The target is a LytR/AlgR family response regulator transcription factor from Paenibacillus: MAICINNPALSKEISNRLRQCCFPNGIQVSITYHNENSLLREMSSGKYDLIFLHVNIPRQQALQIVEKSNVNVIFVCTCLTVSFYSDLGAFDNVIFLKEPSIKDNICVLVNETLRLKSIREREVLLIKNQHGIFKVRLCDILFLENHDKSIHIHTQTEAITSFSTMKEYECKLVNHGFYRCHTSYIVNTNYIASIQANVLSLINNQTIPISRYRKKGLLETYSFHGVM

The starting design is a 90-residue minibinder: MLEIEVISVRELGDLLFVTARAAARNVPKARRFLRSLQDELGAAAIQPRVLRPDGDDSPPPGAGEPSDPAAKERVEARVRAFVERERRRQ

The binder's first helix lies against target residues Y85 to K98. Its strands cover a helical face bearing N105, V108, L109 and E112. Structures and outcomes alike come from computation, so every effect on binding is a prediction and none is a measurement. Each candidate is built on the best design so far, the incumbent, and compared with it. All replacements are in the binder.

D39Y is likely a major setback. D39, on the first helix, forms a salt bridge with target K98, and with tyrosine there the model finds no convincing way to dock the binder. Trading a small acid for a bulky neutral ring presumably removes an anchor.

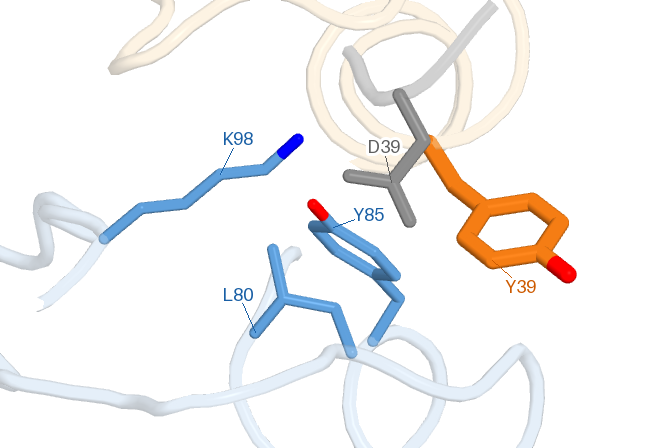
D39Y near target L80, Y85 and K98, with the old side chain gray, the new one orange and target residues blue. Only one of the repeated predictions is pictured each time, with dashes for its possible hydrogen bonds; the description keeps to bonds found in a majority of the models.

Carrying Q47V, the binder is predicted to bind better, and it becomes the incumbent. On the third strand, glutamine grazes target I95, L109 and T113, while valine grazes L109, E112 and L116. Such light contacts explain little, though valine favors strands and may suit these largely nonpolar surroundings.

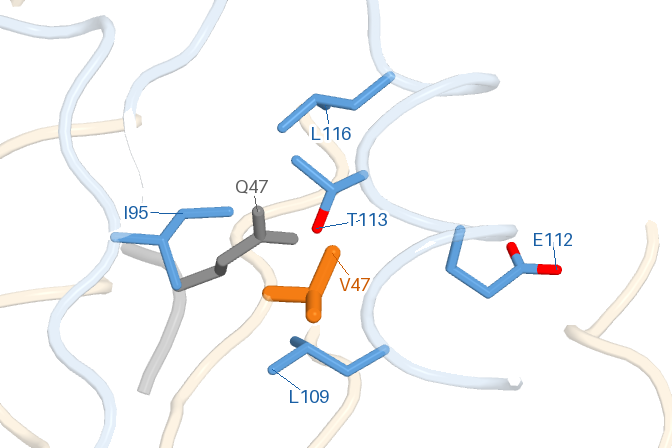
Q47V with target I95, L109, E112, T113 and L116.

Introduce R35H and the expected result is improved binding, so it too is kept. On the first helix, arginine hydrogen-bonds to the backbone of target G89, F91 and V94. In a shifted pose, histidine keeps only the V94 bond and still rests against G89 and F96. A compact ring may fit here more easily, despite making fewer hydrogen bonds.

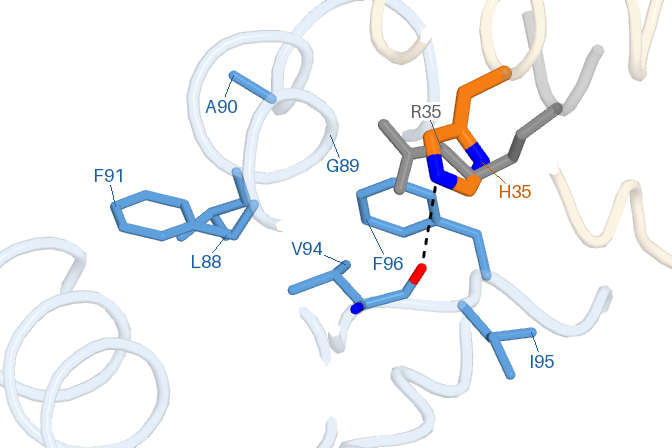
R35H with target G89, F91, V94 and F96.

R10K is likely a step backward. R10, on the first strand, forms a salt bridge with target E112, despite the nearby positive charge of target R115. Lysine holds no lasting contact, the pose shifts, and binder R31 loses its bond to the target A90 backbone. Charge alone seems insufficient without arginine's reach and broad guanidinium group.

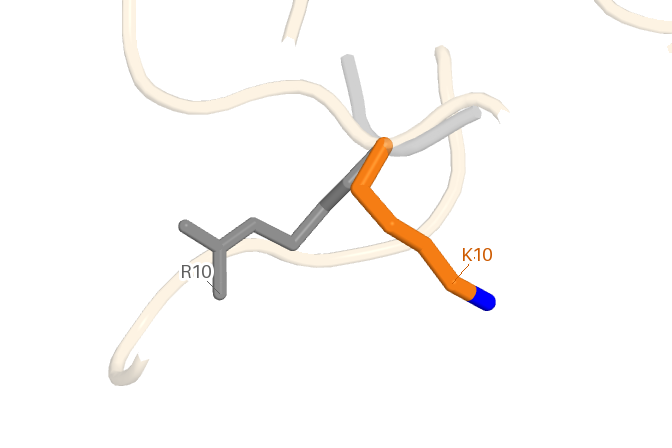
R10K, with the old binder laid onto the new pose and no target residue close enough to draw.

With A24G, the binder is predicted to bind much like the incumbent, which stays. Neither residue at this first-helix position keeps hold of the target.

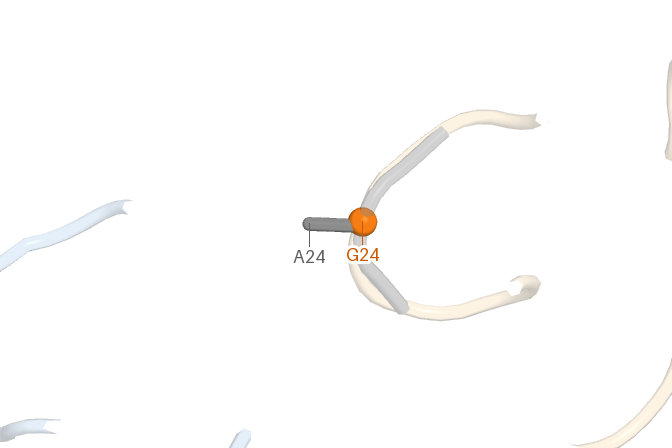
A24G, with the old binder overlaid on the new pose and no target residue within range.

Introduce L12P+A45V+P59Q+E65D and you get a steep decline in predicted binding. On the first strand, proline gives up leucine's packing against target V108 and E112. V45, on the third strand, adds target L109 to its L97 contact. In the long loop, Q59 gains a hydrogen bond to target R115, while D65 loses the salt bridge glutamate made with it. The pose moves and binder R10 parts from target E112. Proline in a strand is a natural suspect, but its effect is not isolated.

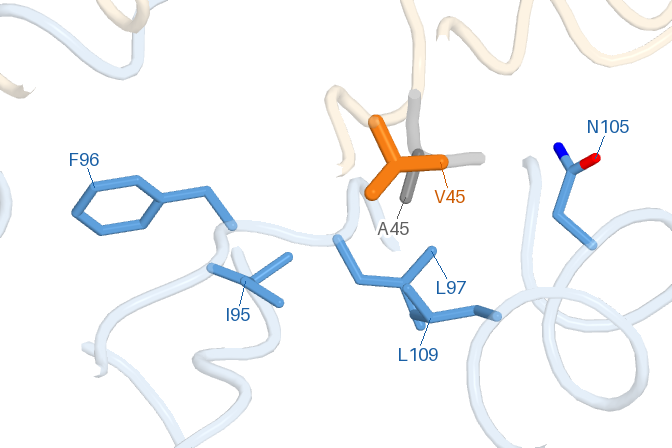
A45V with target I95, F96, L97, N105 and L109.

R78H is likely a wash and is not kept. Neither side chain at this second-helix position has a lasting target contact.

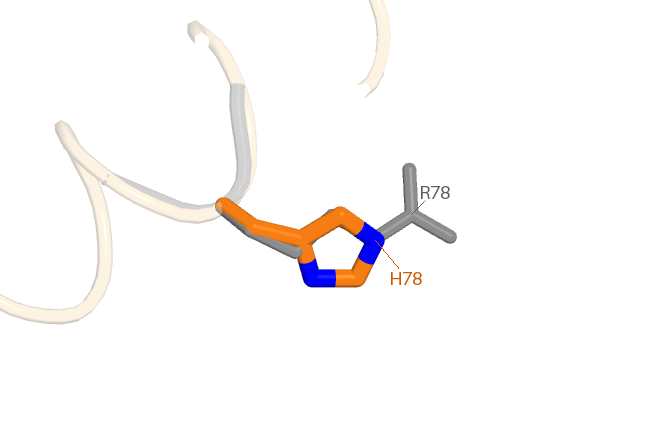
R78H, with the old binder laid onto the new pose and no target residue near enough to show.

Carrying A24G+P28K+R49Q+E65D, the binder is expected to bind better and takes over as incumbent. On the first helix, P28 only brushes target A90, whereas lysine lies against A90, E220 and Y222 and hydrogen-bonds to the backbone of L219 and Y222. G24 gains a backbone bond to target T221. Q49 removes a third-strand positive charge near target R122, and D65 keeps the bridge to target R115, although it sits near the acidic E112. Lysine's reach is an attractive explanation, but credit belongs to the set, since A24G alone made no apparent difference and the others are not tested singly.

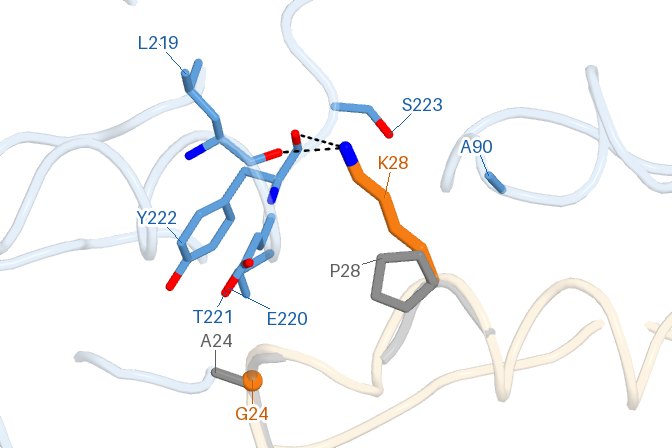
P28K and A24G with target A90 and L219 to S223, the old binder overlaid on the new pose.

Introduce R31F+Q38V+A44G+D54Y and predicted binding declines. On the first helix, F31 still touches target A90 and D92 but cannot make arginine's bond to the A90 backbone, and V38 loses glutamine's bond to the target F96 backbone. In the loops, G44 keeps the backbone bond to target K98 but leaves N105, and Y54 settles against target V174. Binder K28 also loses its bonds to target L219 and Y222. The lost polar contacts may matter, though the blame cannot be divided.

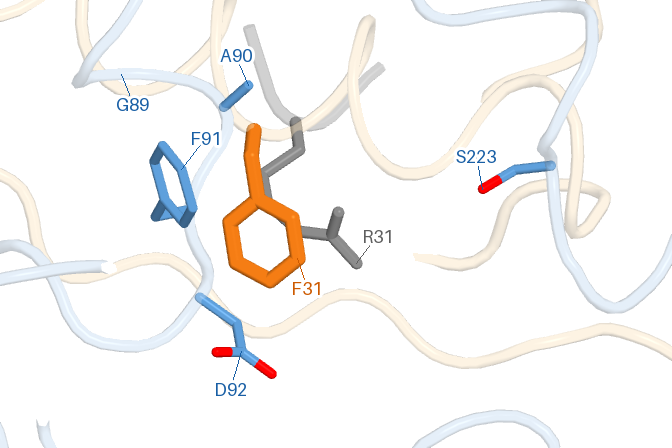
R31F with target G89, A90, F91, D92 and S223.

Q38W is likely neutral, and the incumbent stands. Tryptophan gives up the bond to the target F96 backbone, but spreads over C77, L80, F96, L97 and K98 and hydrogen-bonds to Y85. There appears to be room for a large ring, with no net reward for filling it.

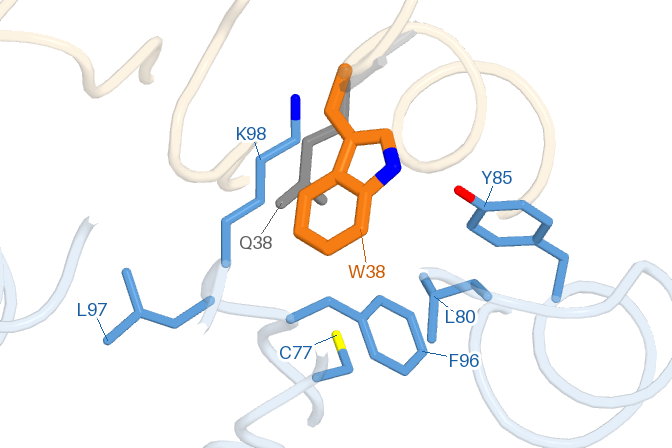
Q38W with target C77, L80, Y85, F96, L97 and K98.

With R10N, the binder is predicted to bind far worse. Asparagine hydrogen-bonds to target N105 in place of the bridge to E112. The pose shifts, breaking the bonds from binder D14 to target N105 and binder K28 to target L219. As with lysine, this suggests that arginine's hold on E112 helps position the whole binder.

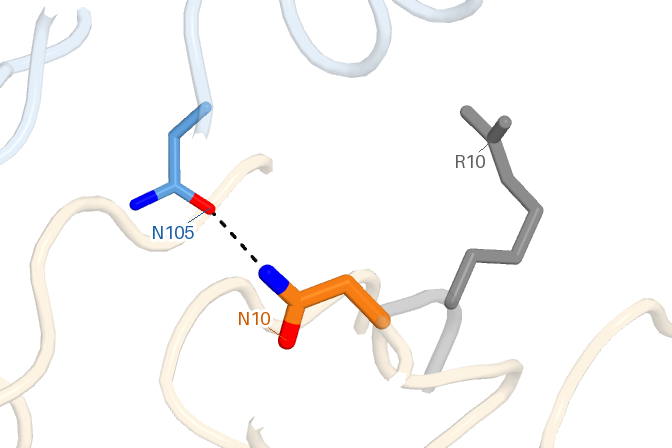
R10N with target N105, the old binder laid onto the new pose.

Introduce Q38L and you get no real shift in expected binding, so it is set aside. Leucine loses both the hydrogen bond and the packing with target F96 but still leans on K98. That bond looks dispensable.

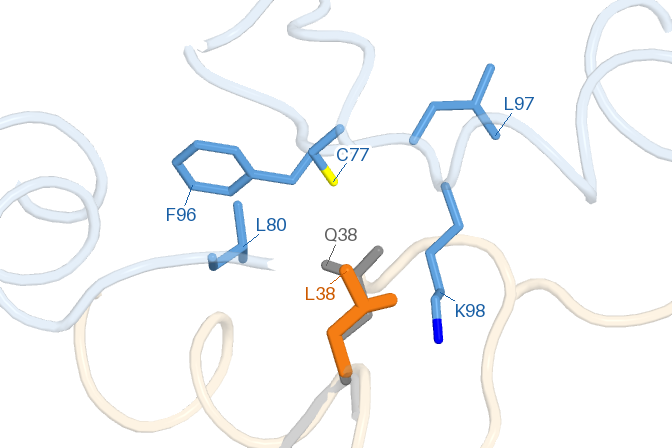
Q38L with target C77, L80, F96, L97 and K98.

Q38V is likely an even trade and is not adopted. Valine touches target L80 and K98, again without the F96 bond. This suggests that the earlier decline in the candidate containing Q38V arose from its other replacements or their combination.

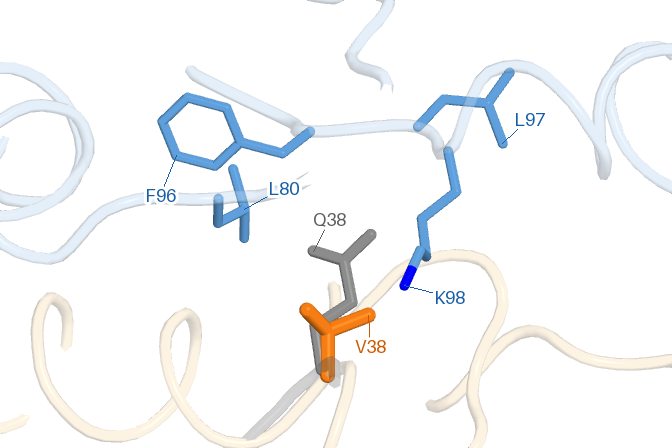
Q38V with target L80, F96, L97 and K98.

Carrying R25K, the binder is predicted to match the incumbent, which remains. On the first helix, arginine skims target E220 and T221 and lysine only E220, so probably little is at stake.

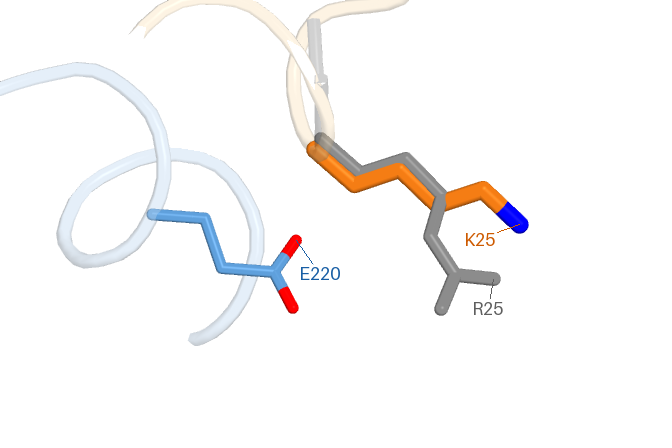
R25K with target E220.

Introduce L15F+R31E+L51K+D56N and modelled binding weakens. On the second strand, F15 adds target L97 and S101 to leucine's contacts with N105, V108 and L109. E31, however, loses target A90 and puts an acid against target D92. K51, on the third strand, lets go of target N175, and N56, in the long loop, leaves target C171 and K172. Binder K28 also loses target L219 and E220. Together these losses plausibly outweigh the added packing.

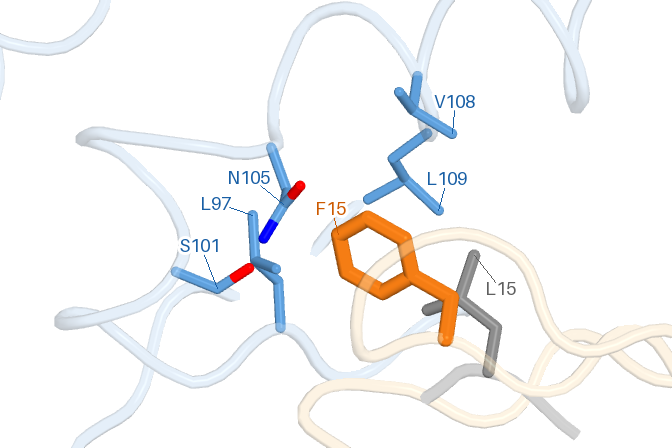
L15F with target L97, S101, N105, V108 and L109.

R10H+K28M+L51I+D56A is likely a setback. H10 makes no bridge to target E112. M28 retains only target A90, lacking the amine that bonded to the L219 and Y222 backbone. I51 and A56 lose target N175, C171 and K172, and the pose shifts. The result fits the other replacements of R10, though any of these changes could contribute.

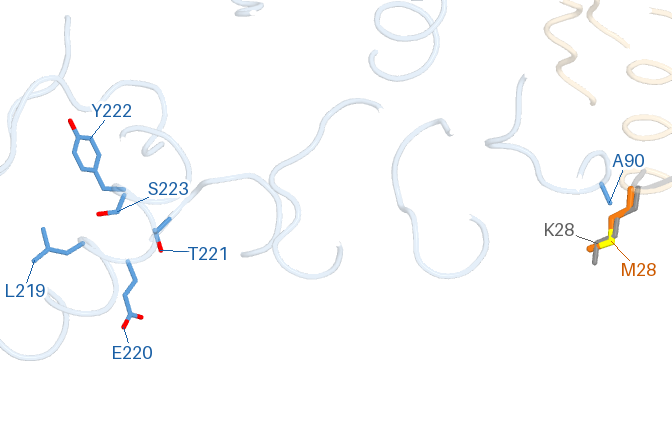
K28M with target A90 and L219 to S223.

With P61V, the binder is expected to bind about as well as the incumbent, which is retained. In the long loop, proline rests on target I119, R120 and E123, and valine exchanges E123 for L116. Either small nonpolar side chain seems to serve.

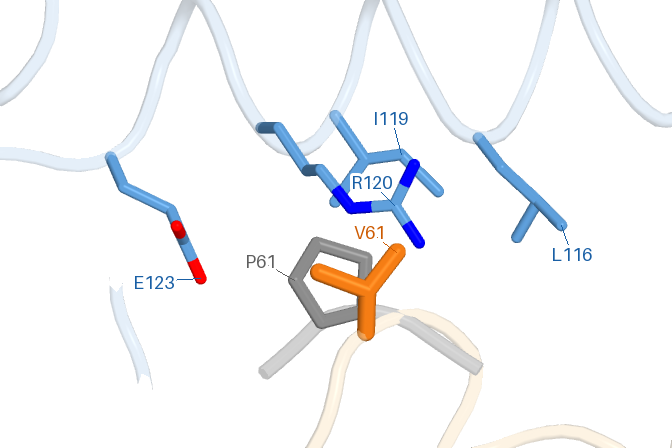
P61V with target L116, I119, R120 and E123.

The best design overall carries A24G+P28K+R35H+Q47V+R49Q+E65D and is predicted to bind far better than the start, with a confidently modelled interface: MLEIEVISVRELGDLLFVTARAAGRNVKKARRFLHSLQDELGAAAIVPQVLRPDGDDSPPPGAGDPSDPAAKERVEARVRAFVERERRRQ

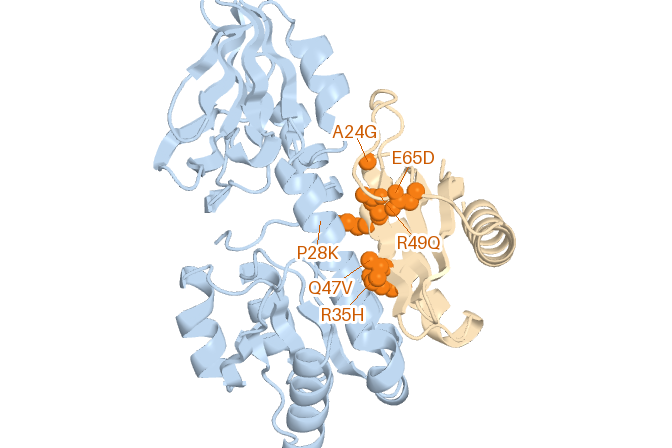
The final complex, with the target pale blue, the binder pale orange and side chains that differ from the start as orange spheres.

Against this target, the predictions favor an acid at binder position 39 for target K98 and arginine specifically at 10 for target E112. They prefer histidine to arginine at 35, against target G89, V94 and F96, and valine to glutamine at 47, which finally packs on target I95. On evidence from combined replacements only, they also favor lysine at 28 and arginine at 31, both donating hydrogen bonds to the target backbone. The same caveat applies to keeping L12 and L15 on the target's V108 to E112 face, and L51 and D56 along its C171 to N175 stretch.

Binder positions 25, 38, 61 and 78 tolerate the replacements tried, without predicted gain. The predictions argue against tyrosine at 39 and against lysine or asparagine at 10, and less directly against proline at 12 or an acid at 31. Extra packing alone is no reason to expect tighter binding, especially where it comes with the loss of polar contacts that appear to hold the pose.